The target was a DUF1871 family protein from a Bacteroidales bacterium. Its site combined an exposed loop, an acidic helical face and a neighboring hydrophobic patch.

Target sequence: MEQKVTPNSLFDQVNALLSSWNPLEVPDYVADTEYKDYVYDILDILKSGKDMESYIYNDMFVRAMGLGPSESAEREISTLCRSIENVYKEYSKSYEKY

Starting antibody Fv: VH: QVQLQESGPGLVKPSETLSLTCTVSGGSVSSSGYSWGWIRQPPGKGLEWIGSIGHKGTTIYNPSLKSRVTISVDTSKNQFSLKMNSMTAADTAVYYCARLGWPESRSGSYYSGSYFDYWGQGTLVTVSS VL: QSALTQPPSVSGAPGQRVAISCTGSSANIGAGFDVHWYQQLPRTAPKLLIYGNNYRPSGVPDRFSGSQSGTSASLVITGLQPEDEADYFCQSRERRRLEQVFGTGTKVTVL

The predicted pose of the binder on its target:
Amino acid sequence: MEQKVTPNSLFDQVNALLSSWNPLEVPDYVADTEYKDYVYDILDILKSGKDMESYIYNDMFVRAMGLGPSESAEREISTLCRSIENVYKEYSKSYEKY
Amino acid sequence: QVQLQESGPGLVKPSETLSLTCTVSGGSVSSSGYSWGWIRQPPGKGLEWIGSIGHKGTTIYNPSLKSRVTISVDTSKNQFSLKMNSMTAADTAVYYCARLGWPESRSGSYYSGSYFDYWGQGTLVTVSS
Amino acid sequence: QSALTQPPSVSGAPGQRVAISCTGSSANIGAGFDVHWYQQLPRTAPKLLIYGNNYRPSGVPDRFSGSQSGTSASLVITGLQPEDEADYFCQSRERRRLEQVFGTGTKVTVL
């Protein structure tokens, strides 16, 4: 019997982007849960309009994860931020239709 | 049969930089799913994790040591290295290199954690005038 | 920041059972992270003894067992042998980063 597939939530879509990025280089099965606490923060930032790139770089990558700053990390995070914003924009369009 | 061997000086003067190298055999420092770590143990004391480097070169450091530690990898020599600046007598310890592994699948815990499955034999580093 | 707390020492006669506690916090063991255990024989490097709370690597006798509940973990040695006299360390991680945290260590003495 096939399981009913529900649409991906905004949480699930953002978690998939962080898990794919996987800056801690954990195994794939770990990555799907490793970044969940950060997703909650990112969702709050999207709603508030605060600086998401600063959060991901300074608060998440450097402070929380203890990773070293680099130009390649800055570019990866900029790309990630655009992807998250696109997901949020498309999700908001679907929500507004109701 | 992964084996790890530390090499470097056994004596370092105060304020100088410690430089250690771990040579890996029976496996590759580039192996996916593994990270490579440094741990130290002052004589008669417990274990302190210094930092780790992942197979893609991502480094993670103990926050208390981060300002003076650099870990790097040399894939052509199958080695990873530790540099620690501004050494003091408090840094006298046996220094171990080790491989970090992960469980093959999620166990009974909600979050998995890595563990050190292979260790070098350790090298004593003394910080003295 | 803070190490996992272990008793400094435990002792037992050959054949007896000893247990070693490893107490953490809501930031590590209590957040649901695995606990791993290491045996360090005198003048040797640590050796992985238990991983993922209760799994034994190949070559580790089944008299060693681990468990985890709440913010604490336990290593149990049954049928204590003279060769079990060693230091034992637990290890886990912090929730917000891949910070590795070791226990304070326990010396097991065989009487």
């Amino acid at each position: 019997m096939e399981q009913k597939v529900t649409p991906n939530s905004l949480f699930d879509q953002v978690n998939a982007l962080l898990s794919s990025w996987n800056p801690l280089e954990v195994p794939d099965y770990v990555a799907d849960t490793e970044y969940k606490d950060y997703v909650y923060d990112i969702l709050d930032i999207l709603k508030s309009g605060k600086d998401m790139e600063s959060y991901i770089y300074n608060d998440m990558f450097v402070r929380a994860m203890g990773l070293g700053p680099s130009e390649s990390a800055e570019r990866e995070i900029s790309t990630l931020c655009r992807s998250i914003e696109n997901v949020y924009k498309e999700y908001s369009k679907s929500y507004e239709k109701y | 049969q992964v084996q790890l061997q530390e090499s470097g000086p056994g004596l370092v003067k105060p304020s100088e930089t410690l430089s250690l190298t771990c040579t890996v055999s029976g496996g590759s420092v580039s192996s996916s799913g593994y990270s490579w770590g440094w741990i130290r143990q002052p004589p008669g004391k417990g274990l302190e994790w210094i930092g780790s480097i992942g197979h893609k070169g991502t480094t993670i450091y103990n926050p208390s040591l981060k300002s003076r530690v650099t870990i790097s990898v040399d894939t052509s020599k199958n080695q990873f290295s530790l540099k620690m600046n501004s050494m003091t007598a408090a840094d006298t310890a046996v220094y171990y290199c080790a491989r970090l592994g992960w469980p093959e699948s999620r166990s009974g815990s909600y979050y998995s954690g890595s563990y050190f499955d292979y260790w070098g034999q350790g090298t004593l580093v003394t910080v003295s005038s | 920041q803070s190490a996992l707390t272990q008793p400094p020492s435990v002792s037992g006669a050959p054949g007896q059972r000893v247990a070693i506690s490893c107490t953490g916090s809501s930031a590590n063991i209590g957040a649901g992270f695995d606990v791993h255990w290491y045996q360090q024989l005198p003048r040797t490097a640590p050796k992985l003894l238990i991983y993922g709370n209760n799994y034994r690597p190949s070559g580790v006798p089944d008299r060693f067992s681990g468990s985890q509940s709440g913010t604490s973990a336990s290593l149990v040695i049954t049928g204590l042998q003279p060769e079990d006299e060693a230091d034992y360390f637990c290890q886990s991680r912090e929730r917000r980063r891949l910070e590795q945290v070791f226990g304070t260590g326990t010396k097991v003495t065989v009487l």

Numbering runs sequentially along each chain. Every structure and outcome described here was computed, and none was measured.

### Variant 1

With the starting design as template, phenylalanine in place of heavy Lys56, isoleucine for heavy Thr58 and tryptophan for heavy Arg106 sharply lowered predicted affinity. Lys56 and Thr58 had hydrogen-bonded to target Glu25, while Arg106 had engaged target Tyr29, Asp32 and Thr33. Lost polar pairing was a plausible cause, but the variant could not be placed reliably.

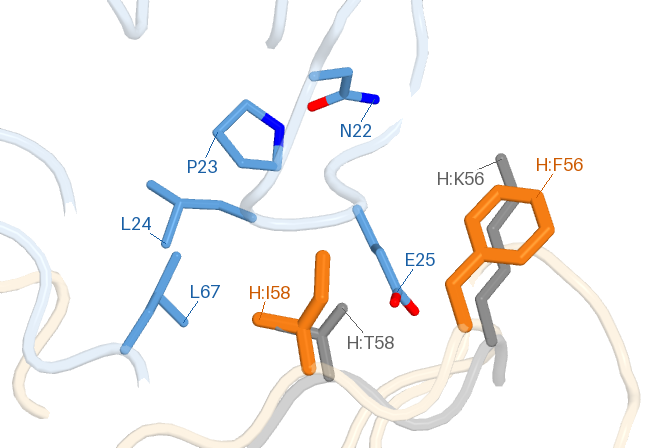
Heavy Ile58 and Phe56 overlaid on the template pose near target Glu25 and Leu67, with old side chains gray, new ones orange and target residues blue. Each close-up shows one of several predicted models, with close polar atoms joined by dashes; the text follows the consensus of the predictions, so the two can differ.

### Variant 2

Next to the template, a variant with tyrosine in place of heavy Arg106 and threonine for light Arg93 was predicted to bind worse. Neither newcomer could keep the respective salt bridges to target Asp32 and Glu34, and no dependable structure emerged.

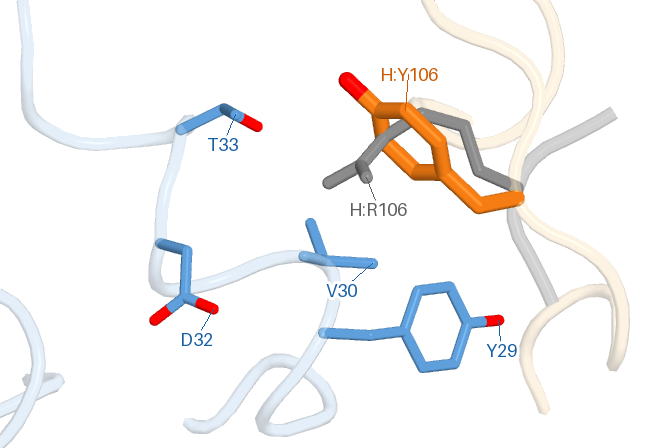
Tyrosine replacing heavy Arg106, near target Tyr29 and Asp32.

### Variant 3

Threonine in place of heavy Ser105, tyrosine for light Arg93 and tryptophan for light Arg96 seemed to strongly disfavor the modelled complex. Ser105 had only grazed target Tyr29, whereas Arg93 had paired with target Glu34 and the Arg96 backbone with target Tyr38. The new contacts were uncertain, but removing positive charge beside an acidic helix may have hurt.

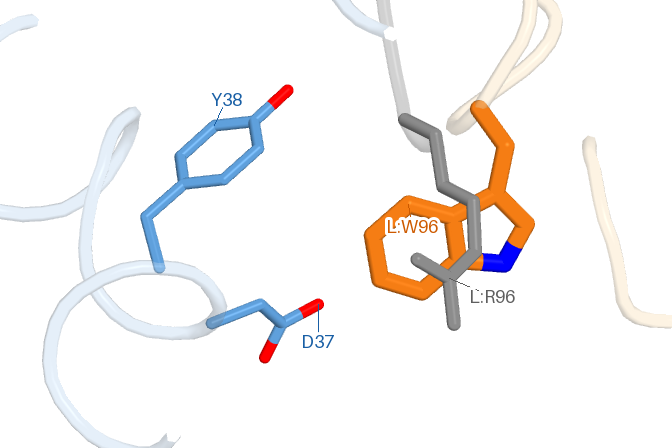
Light Trp96 overlaid on the template pose near target Asp37 and Tyr38.

### Variant 4

The predicted effect of lysine in place of heavy Ile60 and tyrosine for light Arg95 was neutral. Lysine still lay against target Leu24 and Leu67, presumably through its aliphatic stem. Tyrosine exchanged a salt bridge to target Asp37 for a hydrogen bond, and light Leu98 lost its packing against target Val26. Neither mutation was kept.

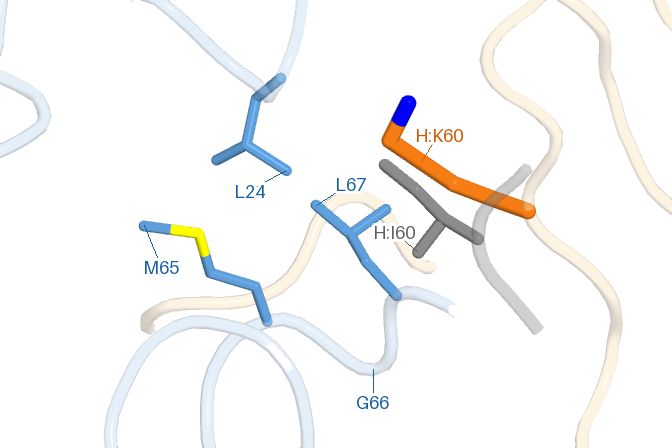
Lysine replacing heavy Ile60, near target Leu24 and Leu67.

### Variant 5

Lysine in place of heavy Gly54, with proline for heavy Ser112, tended to worsen predicted binding. The glycine had skimmed target Glu25, and the serine target Tyr29 and Val30. Crowding or loop strain was possible, although no reliable pose showed either.

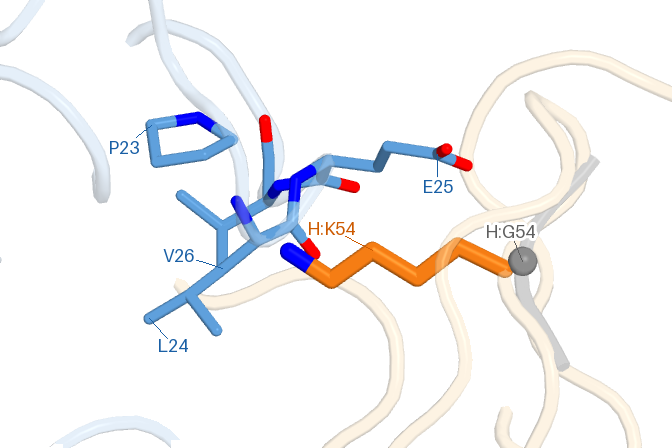
Heavy Lys54 overlaid on the template pose near target Glu25.

### Variant 6

Against the template, phenylalanine in place of heavy Arg106, lysine for light Arg93 and isoleucine for light Arg96 lowered predicted affinity. The geometry was unresolved. Lysine could in principle still pair with target Glu34, but phenylalanine could not reproduce arginine's polar bonds to target Tyr29, Asp32 and Thr33.

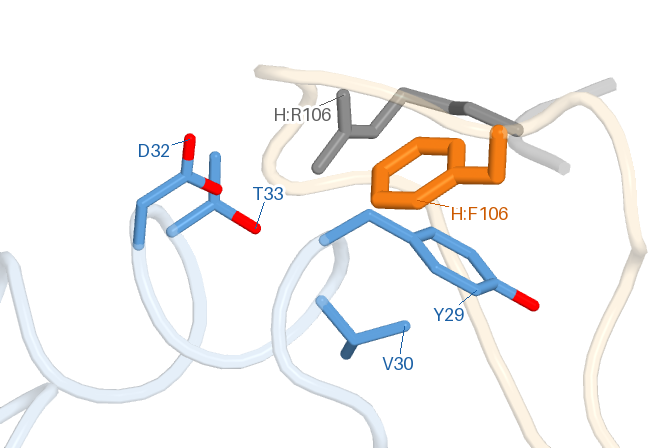
Phenylalanine replacing heavy Arg106, near target Tyr29, Asp32 and Thr33.

### Variant 7

With glycine in place of light Arg95, glutamine for light Arg97 and serine for light Leu98, the antibody was predicted to bind worse. Arg95 had paired with target Asp37, Arg97 had covered target Ala64 and Met65, and Leu98 had met target Leu24 and Val26. Both charge pairing and nonpolar burial probably suffered, though the new arrangement remained uncertain.

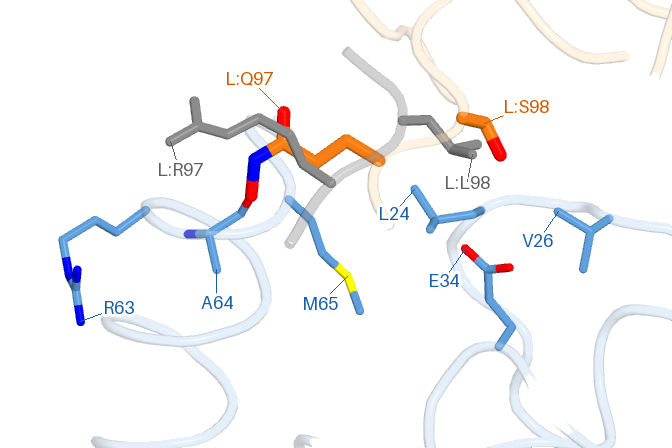
Light Gln97 and Ser98 near target Leu24, Ala64 and Met65.

### Variant 8

Proline in place of heavy Gly54 and phenylalanine for heavy Tyr110 seemed to disfavor the modelled complex. Tyr110 then had no persistent target contact, and Gly54 very little. With no trustworthy pose, contacts did not explain the decline.

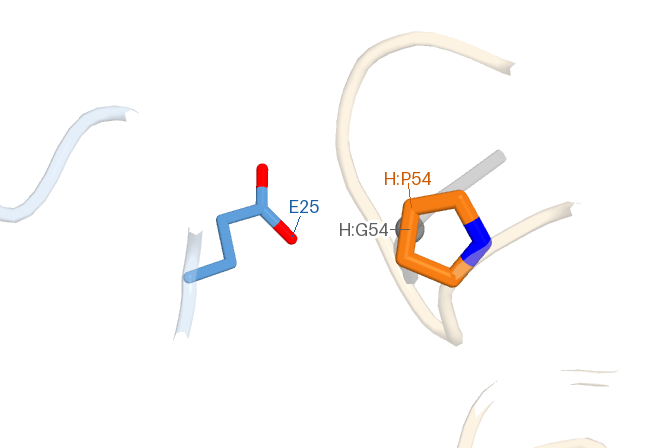
Proline replacing heavy Gly54, near target Glu25.

### Variant 9

Judged against the template, the predicted effect of phenylalanine in place of heavy Thr59 and lysine for light Arg96 was neutral. Phenylalanine stayed at the margin of target Gly66 and Leu67, and lysine preserved the backbone hydrogen bond to target Tyr38. The template was left unchanged.

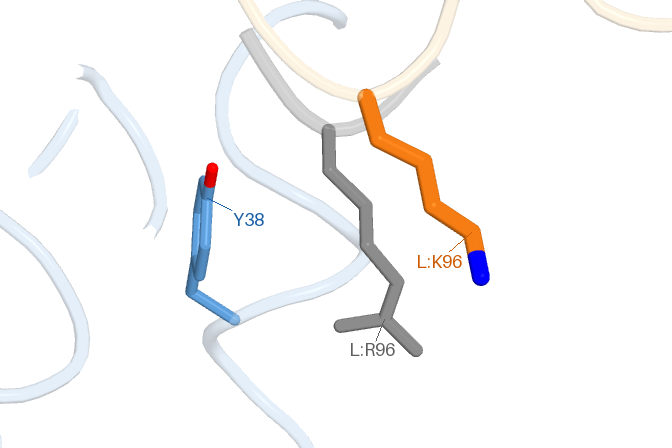
Lysine replacing light Arg96, near target Tyr38.

### Variant 10

Consider arginine in place of heavy Gly54 and leucine for heavy Pro103, which greatly worsened predicted binding. The Pro103 backbone had hydrogen-bonded to target Tyr29. No convincing pose was found, but arginine may have been too bulky beside target Glu25, despite its complementary charge.

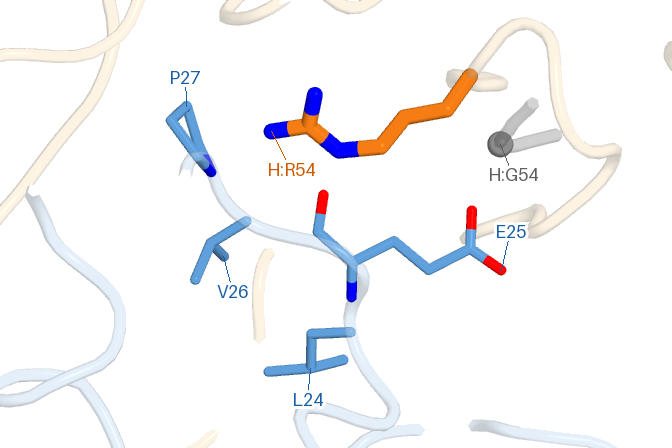
Arginine replacing heavy Gly54, near target Glu25 and Val26.

### Variant 11

Alanine in place of heavy Gly54, with proline for light Leu98, greatly raised predicted affinity. Alanine turned a glancing contact with target Glu25 into packing, while proline kept target Leu24 and traded Val26 for Met65. Heavy Trp102 gained a backbone hydrogen bond to target Tyr29.

In exchange, heavy His55 lost its backbone bond to target Glu25, and heavy Thr58 and Ile60 loosened from target Leu67. Compact nonpolar groups may have seated the antibody better, although neither mutation could be credited alone. This variant became the template.

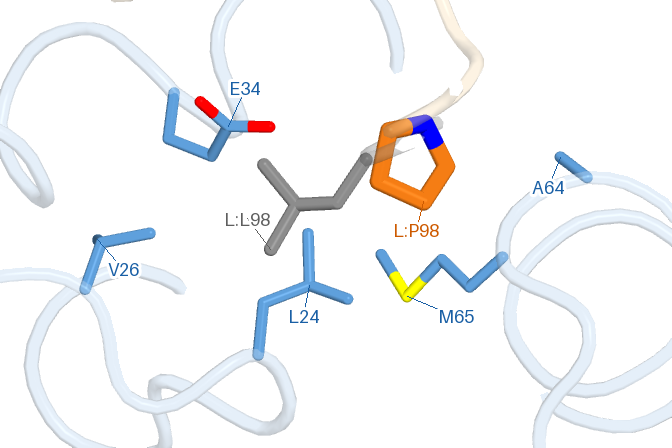
Proline replacing light Leu98, near target Leu24, Val26 and Met65.

### Variant 12

Next to the new template, a variant with asparagine in place of heavy Gly33, alanine for heavy Thr59 and tyrosine for heavy Arg106 was predicted to bind better. Asparagine brushed target Tyr29 in addition to Pro27, and alanine remained marginal to target Leu67. Arg106 had already disengaged in this template, and tyrosine made no lasting contact either. The contacts left the gain unexplained; all three mutations were carried forward.

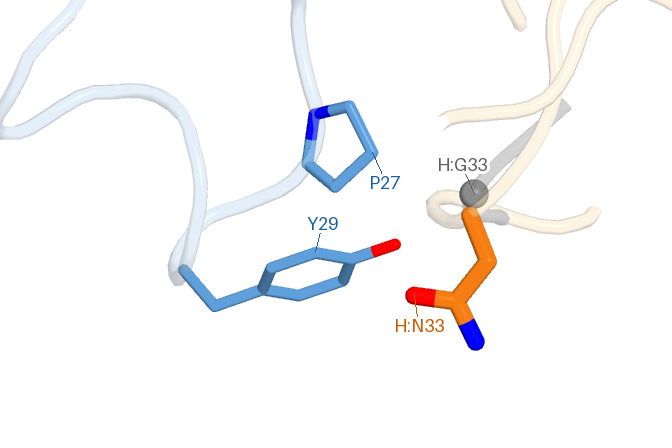
Asparagine replacing heavy Gly33, near target Pro27 and Tyr29.

### Variant 13

Valine in place of heavy Ala54 and glycine for light Pro98 seemed to strongly disfavor the modelled complex. No pose was secure. Branched valine may have overfilled the space against target Glu25, while glycine had no side chain to offer target Leu24 and Met65.

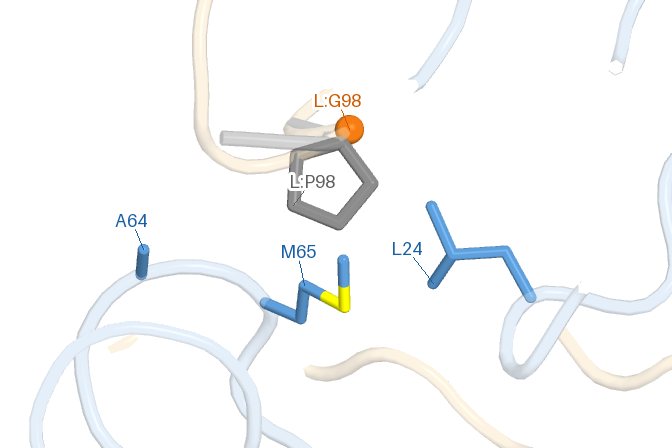
Glycine replacing light Pro98, near target Leu24 and Met65.

### Variant 14

The predicted effect of methionine in place of heavy Pro103 and isoleucine for light Pro98 was an improvement. Methionine grazed target Val30 as well as Tyr29, and isoleucine retained the hydrophobic contacts with target Leu24 and Met65. Heavy Ser112 gained a hydrogen bond to target Glu34, and light Arg96 traded its backbone bond to target Tyr38 for a hydrogen bond to target Tyr55. The benefit may thus have been indirect. Both mutations joined the template.

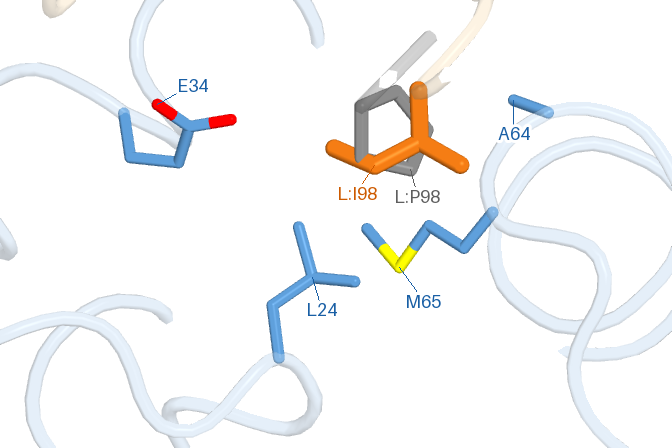
Isoleucine replacing light Pro98, near target Leu24 and Met65.

### Variant 15

Consider alanine in place of heavy Gly57 and lysine for heavy Tyr111, which greatly worsened predicted binding. Alanine, like glycine, scarcely reached target Glu25. Tyr111 had rested against target Asp37 and hydrogen-bonded to it, whereas lysine found no stable partner despite its charge. Light Arg96 also lost its bond to target Tyr55, suggesting that the ring had supported neighboring contacts.

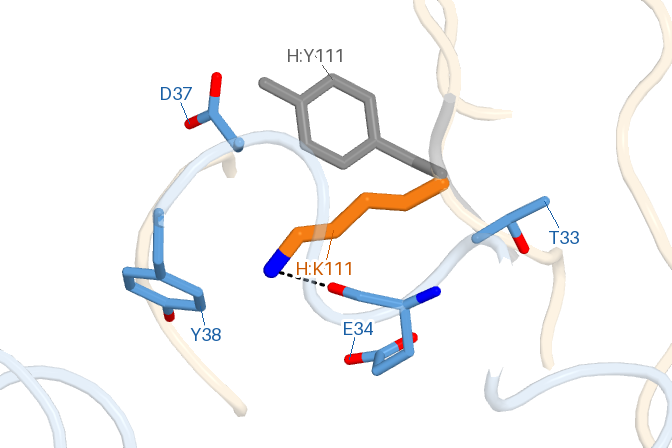
Lysine replacing heavy Tyr111, near target Asp37 and Tyr38.

### Variant 16

With the template as baseline, glycine in place of heavy Asn33 and isoleucine for heavy Lys56 sharply lowered predicted affinity. Asn33 had lightly touched target Pro27 and Tyr29, and Lys56 had lain against target Glu25. The complex was poorly defined, but losing a positive charge beside that glutamate may have mattered.

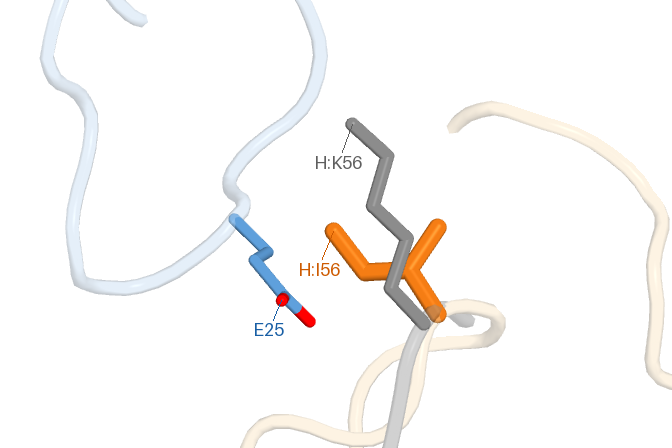
Heavy Ile56 overlaid on the template pose near target Glu25.

### Variant 17

A variant with glycine in place of heavy Ser32, leucine for heavy Ile60 and histidine for heavy Tyr111 was predicted to bind worse than the template. Glycine remained peripheral to target Pro27, while leucine gained packing against target Leu24 and Leu67, as did heavy Asn33 against target Tyr29. Histidine contacted target Asp37 and Tyr38 but lacked tyrosine's hydrogen bond. Light Arg96 lost its salt bridge and hydrogen bond to target Asp37, and its packing against Tyr38. The polar losses apparently outweighed the added packing.

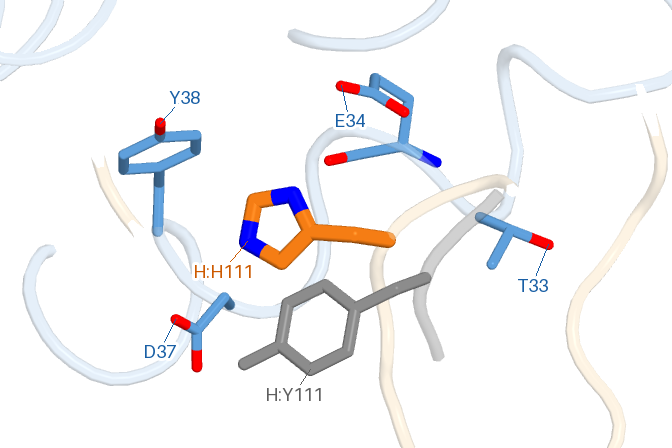
Histidine replacing heavy Tyr111, near target Asp37 and Tyr38.

### The final design

Variant 14 was the best overall, predicted to bind far better than the start. It carried heavy Asn33, Ala54, Ala59, Met103 and Tyr106, together with light Ile98.

Final sequence: VH: QVQLQESGPGLVKPSETLSLTCTVSGGSVSSSNYSWGWIRQPPGKGLEWIGSIAHKGTAIYNPSLKSRVTISVDTSKNQFSLKMNSMTAADTAVYYCARLGWMESYSGSYYSGSYFDYWGQGTLVTVSS VL: QSALTQPPSVSGAPGQRVAISCTGSSANIGAGFDVHWYQQLPRTAPKLLIYGNNYRPSGVPDRFSGSQSGTSASLVITGLQPEDEADYFCQSRERRRIEQVFGTGTKVTVL

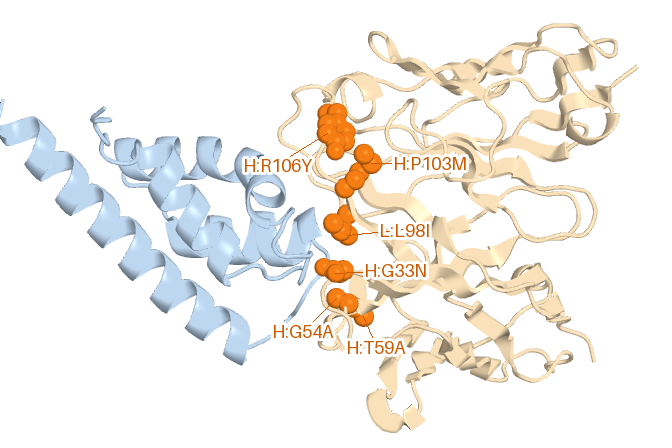
The final complex, with the target pale blue, the antibody pale orange and side chains differing from the start as orange spheres.

At the target's loop, the predictions favored small heavy Ala54, with heavy Lys56 and hydrogen-bonding Thr58, around target Glu25, and aromatic heavy Trp102 across target Val26, Pro27 and Val30. Along the helix, they favored light Arg93, Arg95 and Arg96 opposite target Glu34, Asp37 and Asp41, supported by hydrogen bonds from heavy Tyr111 and Ser112. Target Leu24 and Met65 suited a nonpolar residue at light position 98.

The mutations were never tested singly, but the predictions argued against anything larger than alanine at heavy 54, hydrophobic replacements for heavy Lys56, and serine or glycine at light 98. They also disfavored replacing heavy Tyr111 or light Arg93, even with a positively charged residue.